Biochemist: Which surface does this 91-residue minibinder cover? The target is ClpS, the ATP-dependent Clp protease adapter protein, from Verrucomicrobiae.

Target: MPSQTLTTPVQSPESKIKEAFERGWAVIVWNDPVNLMSYVVFVFMKVLAFTKEKATHHMLQVHYTGKSCVAVETREKAELYYQQLQAHGLTVTLEPVEP

Starting binder: QLVLRSPEEARRLADALLRAVFGPDADDPNAPSGIEASDAAIRAAAEALHAILRGDYLEVAMEFLDRLKRRLSPRSFQRVFDDDQRLIDAQ

Predicted structure:
Amino acid sequence: MPSQTLTTPVQSPESKIKEAFERGWAVIVWNDPVNLMSYVVFVFMKVLAFTKEKATHHMLQVHYTGKSCVAVETREKAELYYQQLQAHGLTVTLEPVEP
Amino acid sequence: QLVLRSPEEARRLADALLRAVFGPDADDPNAPSGIEASDAAIRAAAEALHAILRGDYLEVAMEFLDRLKRRLSPRSFQRVFDDDQRLIDAQ
């Protein structure tokens, strides 16, 4: 029973899906003036398992530069972090990482 | 590895770095902004920030970042954070 996959000149749907998952996904937290700095540190420690030093670094980056990439993960794990951070009231987006 | 033992020691480190990078007018509100810092200045600023955060001197860290932000271009200011992240990741 020959496979139709011996010659595949165009990218298949499965290949496109694999490439998206292999690129990694960035979890970006954005500055939101309603959130106290200490609360943001707490959430980063709780959800992302950051040390206080790392959580404070990322909180300061959000505060002073407007945003911080707090994780680069597979699509599924990045979506989990997105949902958990958003549930804690943070302003969050997901972005694919480009070379 | 620099260990800071008091907020006063942390503030002295920040003051010394700012003078080294910007000169005696480091905190002059009329001094020029938008400065593109050298690679060496970025690394030194990131190392100072890292040491201050390791000591948990948040008020000093915030004062330091305010003083940097007043003088540095947005790009140079961001590079301090990028380089500090590298130091954190190396631990």
């Amino acid at each position: 029973m020959p496979s139709q996959t011996l010659t595949t000149p165009v990218q298949s749907p499965e290949s496109k899906i694999k490439e998206a998952f292999e690129r990694g996904w960035a979890v970006i937290v954005w500055n939101d003036p309603v959130n106290l700095m200490s609360y943001v540190v707490f959430v980063f420690m709780k959800v992302l398992a950051f040390t206080k030093e790392k959580a404070t670094h990322h909180m300061l980056q959000v505060h002073y530069t407007g945003k911080s990439c707090v994780a680069v993960e597979t699509r599924e794990k990045a979506e989990l972090y997105y949902q958990q951070l958003q549930a804690h009231g943070l302003t969050v987006t997901l972005e694919p990482v480009e070379p | 590895q620099l260990v800071l033992r008091s907020p006063e020691e942390a503030r002295r480190l920040a003051d010394a770095l700012l003078r080294a990078v910007f000169g005696p007018d480091a905190d002059d509100p009329n001094a020029p902004s938008g400065i593109e810092a050298s690679d060496a200045a970025i690394r030194a600023a990131a190392e100072a920030l890292h040491a201050i955060l390791r000591g948990d001197y948040l008020e000093v860290a915030m004062e330091f970042l305010d003083r940097l932000k007043r003088r540095l271009s947005p790009r140079s200011f961001q590079r301090v954070f990028d380089d500090d992240q590298r130091l954190i990741d190396a631990q």

Structural biologist: A mostly helical patch, chiefly Lys52 to Thr65 of ClpS, plus its Met37. All structures and binding outcomes here are computed, not measured.

Biochemist: The first round changes the binder's Phe81, which rests against the target's His57, Leu60, Gln61, Tyr64 and Thr65. Does Phe81→His sacrifice binding strength?

Structural biologist: Yes, predicted strength falls sharply, and no reliable pose emerges. Histidine is probably too small and polar for this site.

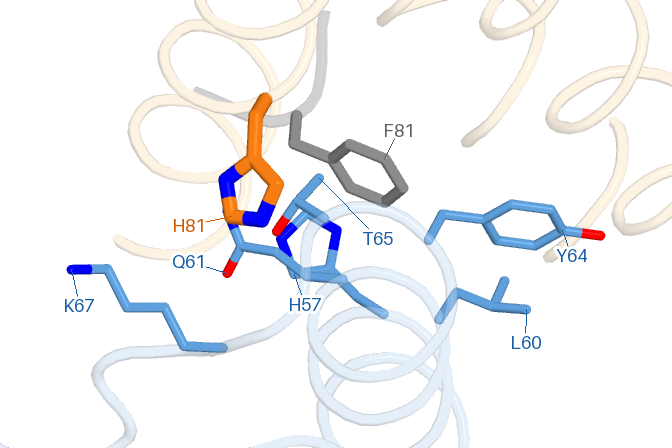
Phe81→His on the earlier pose, with the old side chain gray, the new orange, and target residues including His57, Leu60 and Tyr64 blue. In every panel, a dashed line is a polar contact in that particular model; the text counts only contacts that most of the models share.

Biochemist: The binder's Asp84 touches and hydrogen-bonds to the target's His57. After Asp84→Tyr, how well does it bind?

Structural biologist: About as well, by prediction. Tyrosine lies against His57 and hydrogen-bonds to the target's Glu53, apparently an even trade. We keep the starting design.

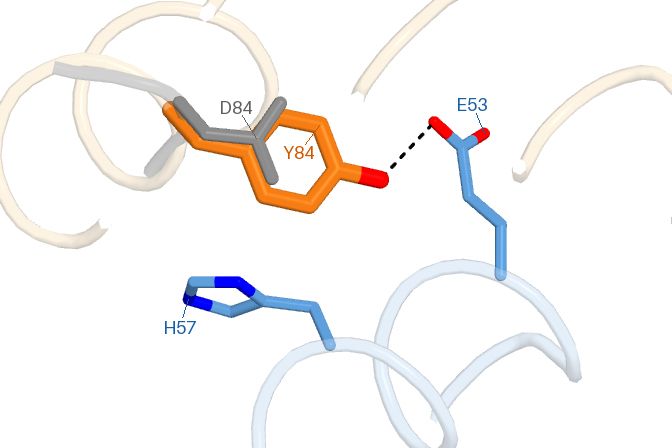
Asp84→Tyr with the target's Glu53 and His57.

Biochemist: The binder's Asp66 touches and hydrogen-bonds to the target's Tyr64, which Phe81 also contacts. With Asp66→Ser + Phe81→Asn, does binding go down?

Structural biologist: Yes, the prediction drops steeply, with no dependable pose. Losing the ring could suffice, but the changes can't be separated.

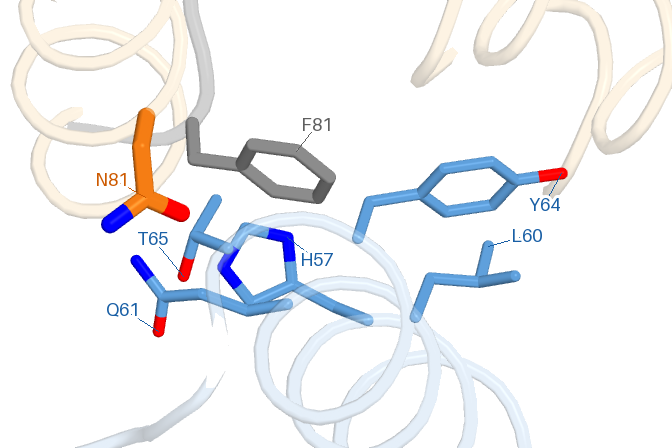
Phe81→Asn on the earlier pose, with the target's His57, Leu60, Gln61, Tyr64 and Thr65.

Biochemist: The binder's Asp89 grazes the target's Lys54. Does Asp66→Leu + Asp89→Gly cost strength?

Structural biologist: Yes, a great deal in the prediction. The binder sits differently, and neither new residue holds a contact. Leucine cannot hydrogen-bond to Tyr64 and glycine may loosen the helix, so either could matter.

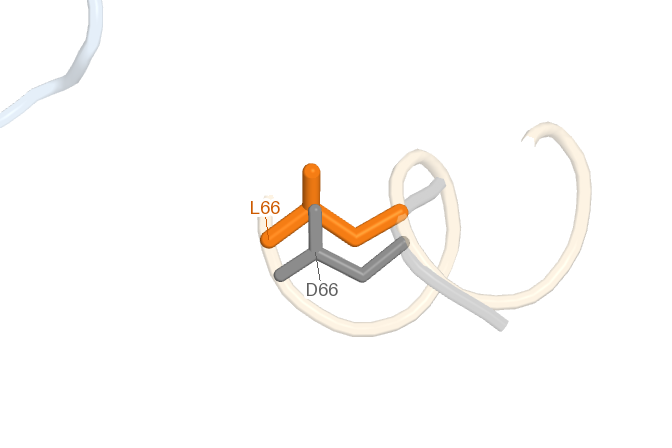
Asp66→Leu, with the old binder laid onto the new pose and no target residue close enough to draw.

Biochemist: Back at the Phe81 ring, how well does the binder do after Phe81→Gln?

Structural biologist: Probably far less well. The pose shifts, with glutamine touching the target's Leu36 and hydrogen-bonding to the backbone of Pro33 and Asn35. The original site seems to need a large hydrophobic group.

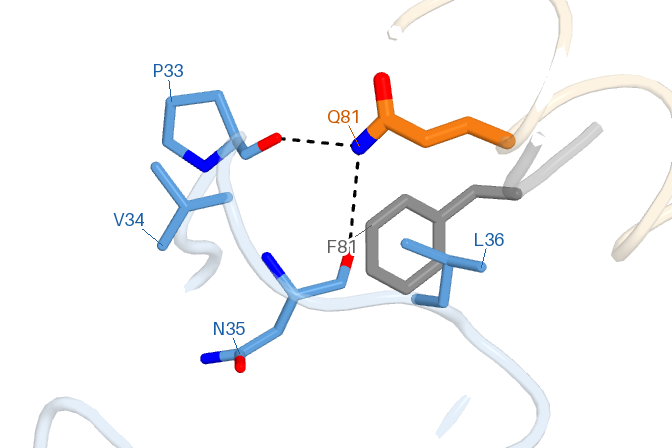
Phe81→Gln, with the old binder laid onto the new pose, by the target's Pro33, Val34, Asn35 and Leu36.

Biochemist: The binder's Arg5, in a loop, has no steady contact, and Asp89 only brushes the target's Lys54. With Arg5→Asp + Asp89→Ser, does binding go down?

Structural biologist: No, predicted binding goes up, making this the best design so far. Neither new residue holds a contact. The binder's Met62 gains packing against the target's Leu60 and Tyr64, while its Gln85 loses hydrogen bonds. The effect looks indirect, and neither change can take sole credit.

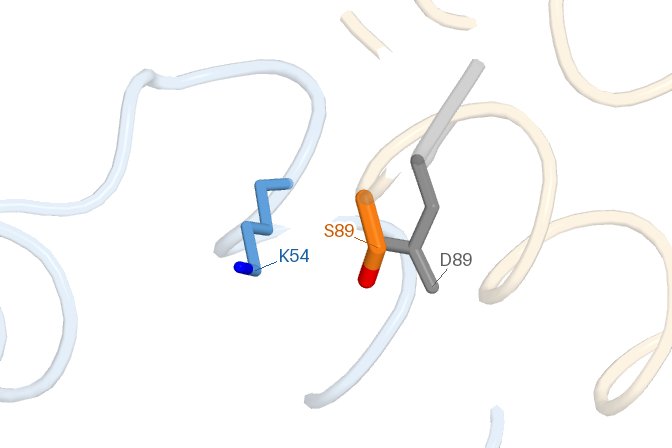
Asp89→Ser with the target's Lys54.

Biochemist: Ala40, in the binder's second helix, has no lasting target contact. Does Ala40→Glu sacrifice strength?

Structural biologist: No, predicted strength improves. Glutamate makes no steady contact either, so contacts don't explain the gain. This becomes the best design so far, carrying Asp5, Glu40 and Ser89 forward.

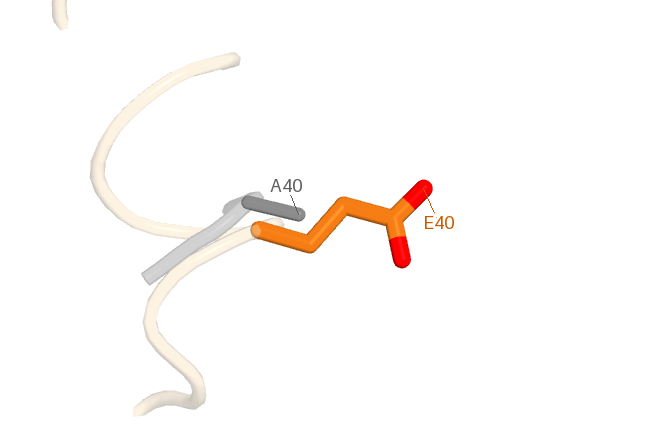
Ala40→Glu, with no target residue close enough to draw.

Biochemist: In that design, the binder's Arg54 forms a salt bridge with the target's Glu53. How does it bind after Arg54→Glu?

Structural biologist: Probably less well. Two negative charges now sit close together, likely replacing attraction with repulsion.

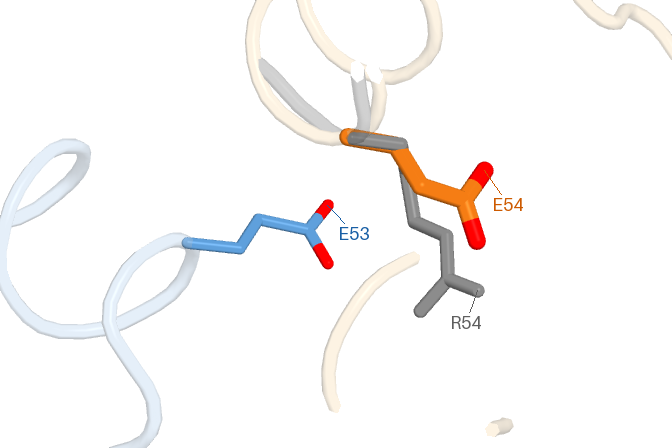
Arg54→Glu with the target's Glu53.

Biochemist: The binder's Leu65 lies against the target's Leu60 and Tyr64, and its Ile88 against Glu53, Lys54 and His57. Does Leu65→Val + Ile88→Val lower binding?

Structural biologist: Yes, predicted binding goes down. Val65 keeps only Tyr64, and Val88 has no steady partner. Shorter side chains plausibly fail to reach, though their separate effects are unknown.

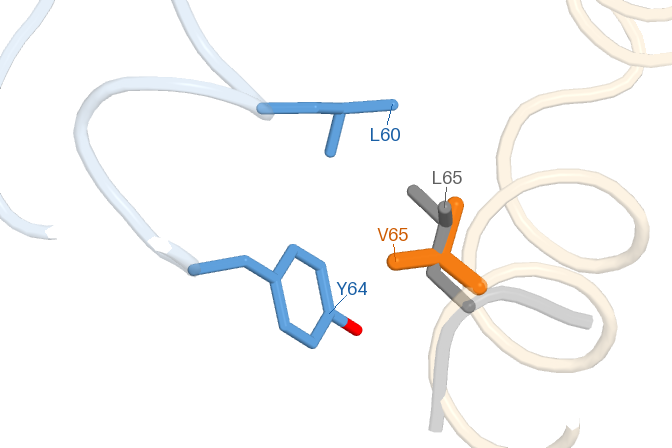
Leu65→Val with the target's Leu60 and Tyr64.

Biochemist: The binder's Phe77 leans on the target's Tyr64 and Thr65. Does Phe77→Leu sacrifice strength?

Structural biologist: Yes, predicted strength collapses, leaving no trustworthy pose. Leucine is hydrophobic too, so the ring's size and flat shape probably matter.

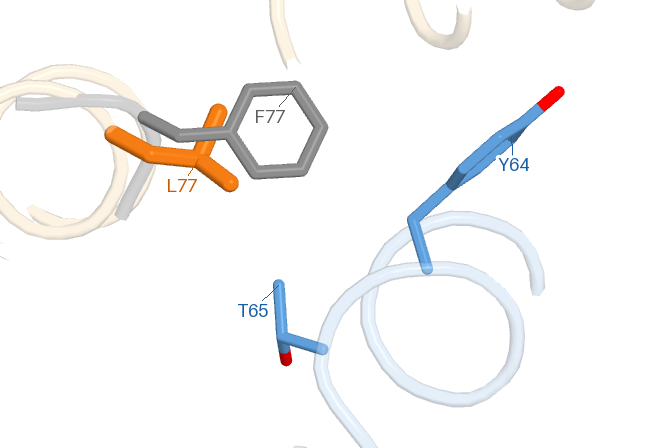
Phe77→Leu on the earlier pose, with the target's Tyr64 and Thr65.

Biochemist: The binder's Met62 nestles against the target's Met37, Leu60 and Tyr64, with a backbone hydrogen bond to Tyr64. How does it bind after Met62→Lys?

Structural biologist: Probably less well. Lysine keeps Met37 and the hydrogen bond but loses the other packing. A charged tip likely suits these greasy neighbours poorly.

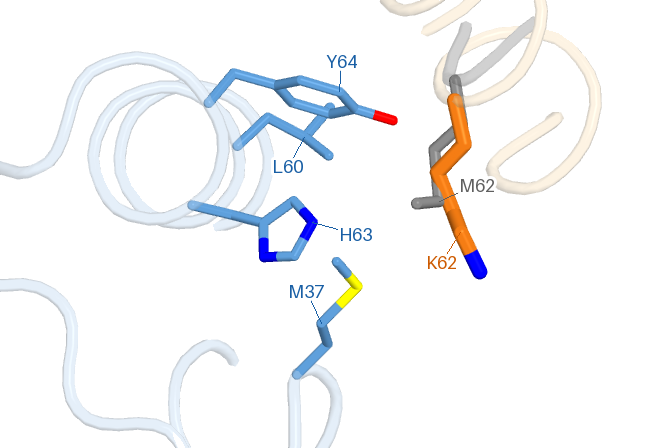
Met62→Lys with the target's Met37, Leu60, His63 and Tyr64.

Biochemist: The binder's last residue, Gln91, now hydrogen-bonds to the target's Glu53. With Gln91→Asn, does binding go down?

Structural biologist: Yes, in the prediction. Asparagine, one carbon shorter, seems unable to reach, and the salt bridge from the binder's Arg54 disappears too.

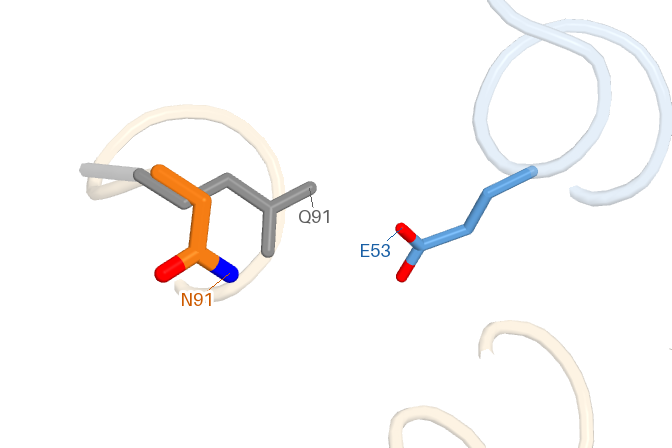
Gln91→Asn with the target's Glu53.

Biochemist: Asp84 still hydrogen-bonds to the target's His57. Does Asp84→Tyr sacrifice strength in the best design so far?

Structural biologist: Yes, this time predicted strength falls. Tyrosine again reaches Glu53 and His57, but the binder's Ile88 loses both, and Gln91 loses its hydrogen bond. Tyrosine may displace contacts that the starting design largely lacked.

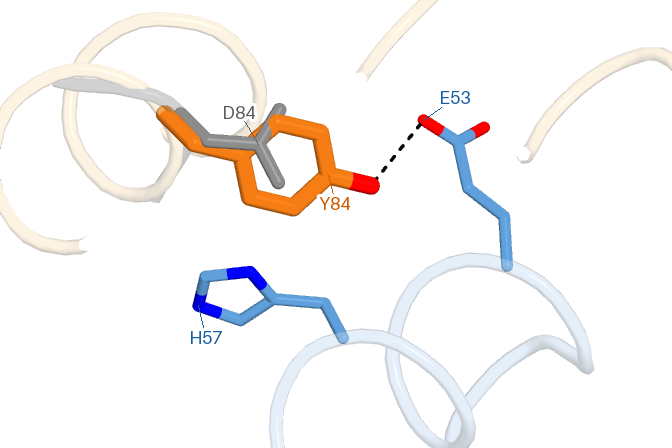
Asp84→Tyr with the target's Glu53 and His57.

Biochemist: The binder's Lys69 hydrogen-bonds to the backbone of the target's Tyr64. How does it bind after Lys69→Leu?

Structural biologist: Probably about as well. Leucine only skims Tyr64, suggesting that bond contributes little. With no gain, lysine stays.

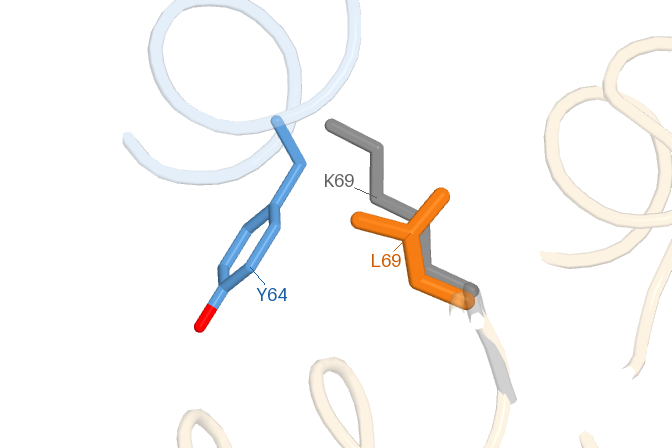
Lys69→Leu with the target's Tyr64.

Biochemist: Returning to Gln91 and its bond to the target's Glu53, does Gln91→Leu lower binding?

Structural biologist: Yes, predicted binding plunges, and the pose becomes uncertain. Leucine cannot donate that hydrogen bond, so both polarity and reach seem important, though one bond hardly explains so large a drop.

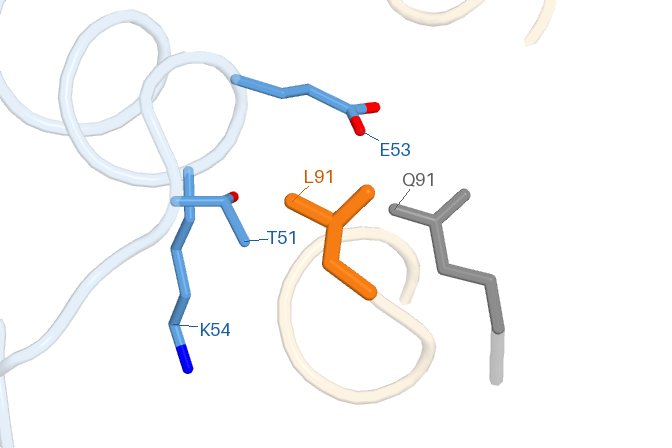
Gln91→Leu on the earlier pose, with the target's Thr51, Glu53 and Lys54.

Biochemist: The binder's Arg54 pairs with the target's Glu53, while its Gln78 now just brushes Gln61 and Thr65. Does Arg54→Glu + Gln78→His sacrifice strength?

Structural biologist: No, predicted strength is preserved. Glu54 still faces a like charge, but His78 settles against Thr65. Since Arg54→Glu alone does worse, histidine may compensate. The pair isn't carried forward.

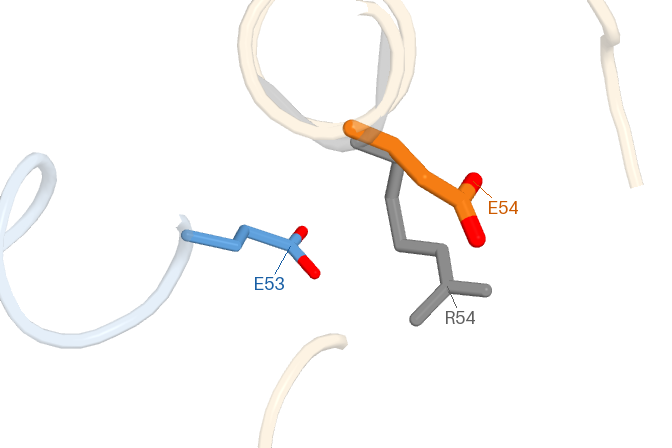
Arg54→Glu with the target's Glu53.

Biochemist: The binder's Met62 and Phe81 both contact the target's Leu60 and Tyr64. How does it bind after Met62→Trp + Phe81→Leu?

Structural biologist: Probably far less well, with no convincing pose. Tryptophan may crowd its site, or leucine underfill the other; this round can't tell which.

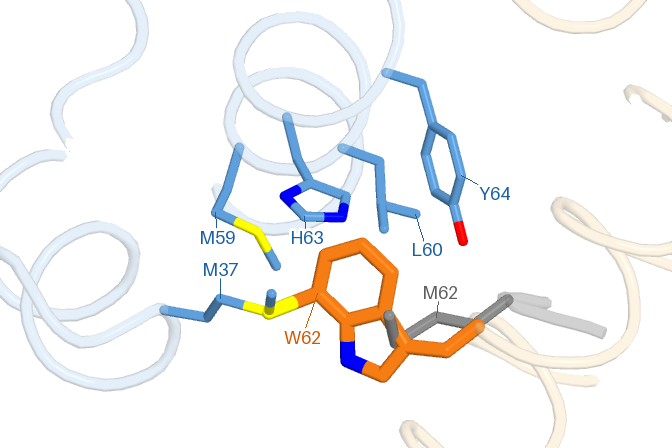
Met62→Trp with the target's Met37, Met59, Leu60, His63 and Tyr64.

Biochemist: The binder's Ala61 lightly touches the target's Leu60, and Arg54 has its salt bridge. With Arg54→Glu + Ala61→Val, does binding go down?

Structural biologist: Yes, predicted binding falls much further than with Arg54→Glu alone. The like charges remain, and valine presses on Leu60 while the binder's Met62 loses that contact. The extra bulk may disturb the fit.

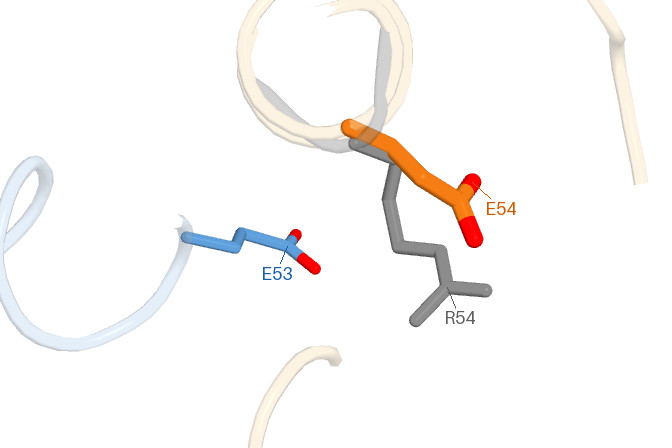
Arg54→Glu with the target's Glu53.

Biochemist: The binder's Asp66 and Phe77 both meet the target's Tyr64. Does Asp66→Gln + Phe77→Leu sacrifice strength?

Structural biologist: Yes, heavily by prediction, and no reliable pose remains. Phe77→Leu does that alone, so we learn little about glutamine.

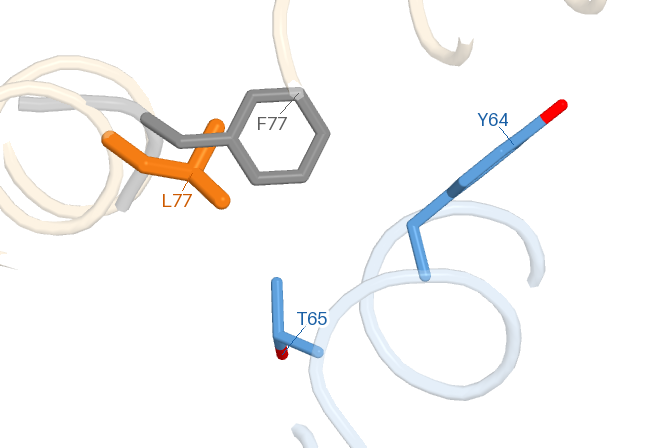
Phe77→Leu on the earlier pose, with the target's Tyr64 and Thr65.

Biochemist: Which design is best overall?

Structural biologist: The one with Arg5→Asp + Ala40→Glu + Asp89→Ser. It is predicted to bind far better than the start, with a confidently modelled interface, although none of its new residues steadily touches ClpS.

Final binder: QLVLDSPEEARRLADALLRAVFGPDADDPNAPSGIEASDEAIRAAAEALHAILRGDYLEVAMEFLDRLKRRLSPRSFQRVFDDDQRLISAQ

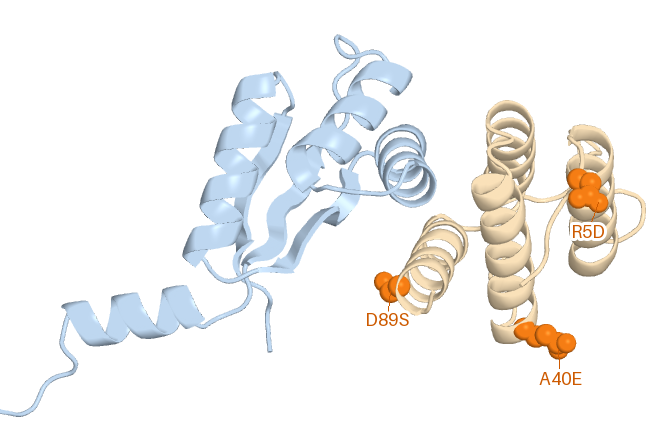
The final complex, with the target pale blue, the binder pale orange, and side chains that differ from the start as orange spheres.

Biochemist: So what does this target want from a binder?

Structural biologist: The predictions favor a hydrophobic cover over the target's Leu60, Tyr64 and Thr65: aromatic Phe77 and Phe81 on the binder, with flexible, uncharged Met62 alongside. Around the target's Glu53, they favor the binder's positive Arg54 and long, polar Gln91. Keeping the binder's Leu65, Ile88 and Asp66 looks prudent, though they change only in pairs, while its Lys69 seems tolerant.

They disfavor polar replacements at binder position 81, leucine at 77, lysine at 62, and a shorter or greasy residue at 91. Negative charge at 54, extra bulk at 61 and tyrosine at 84 are also risky, with predicted costs that may depend on the surrounding design.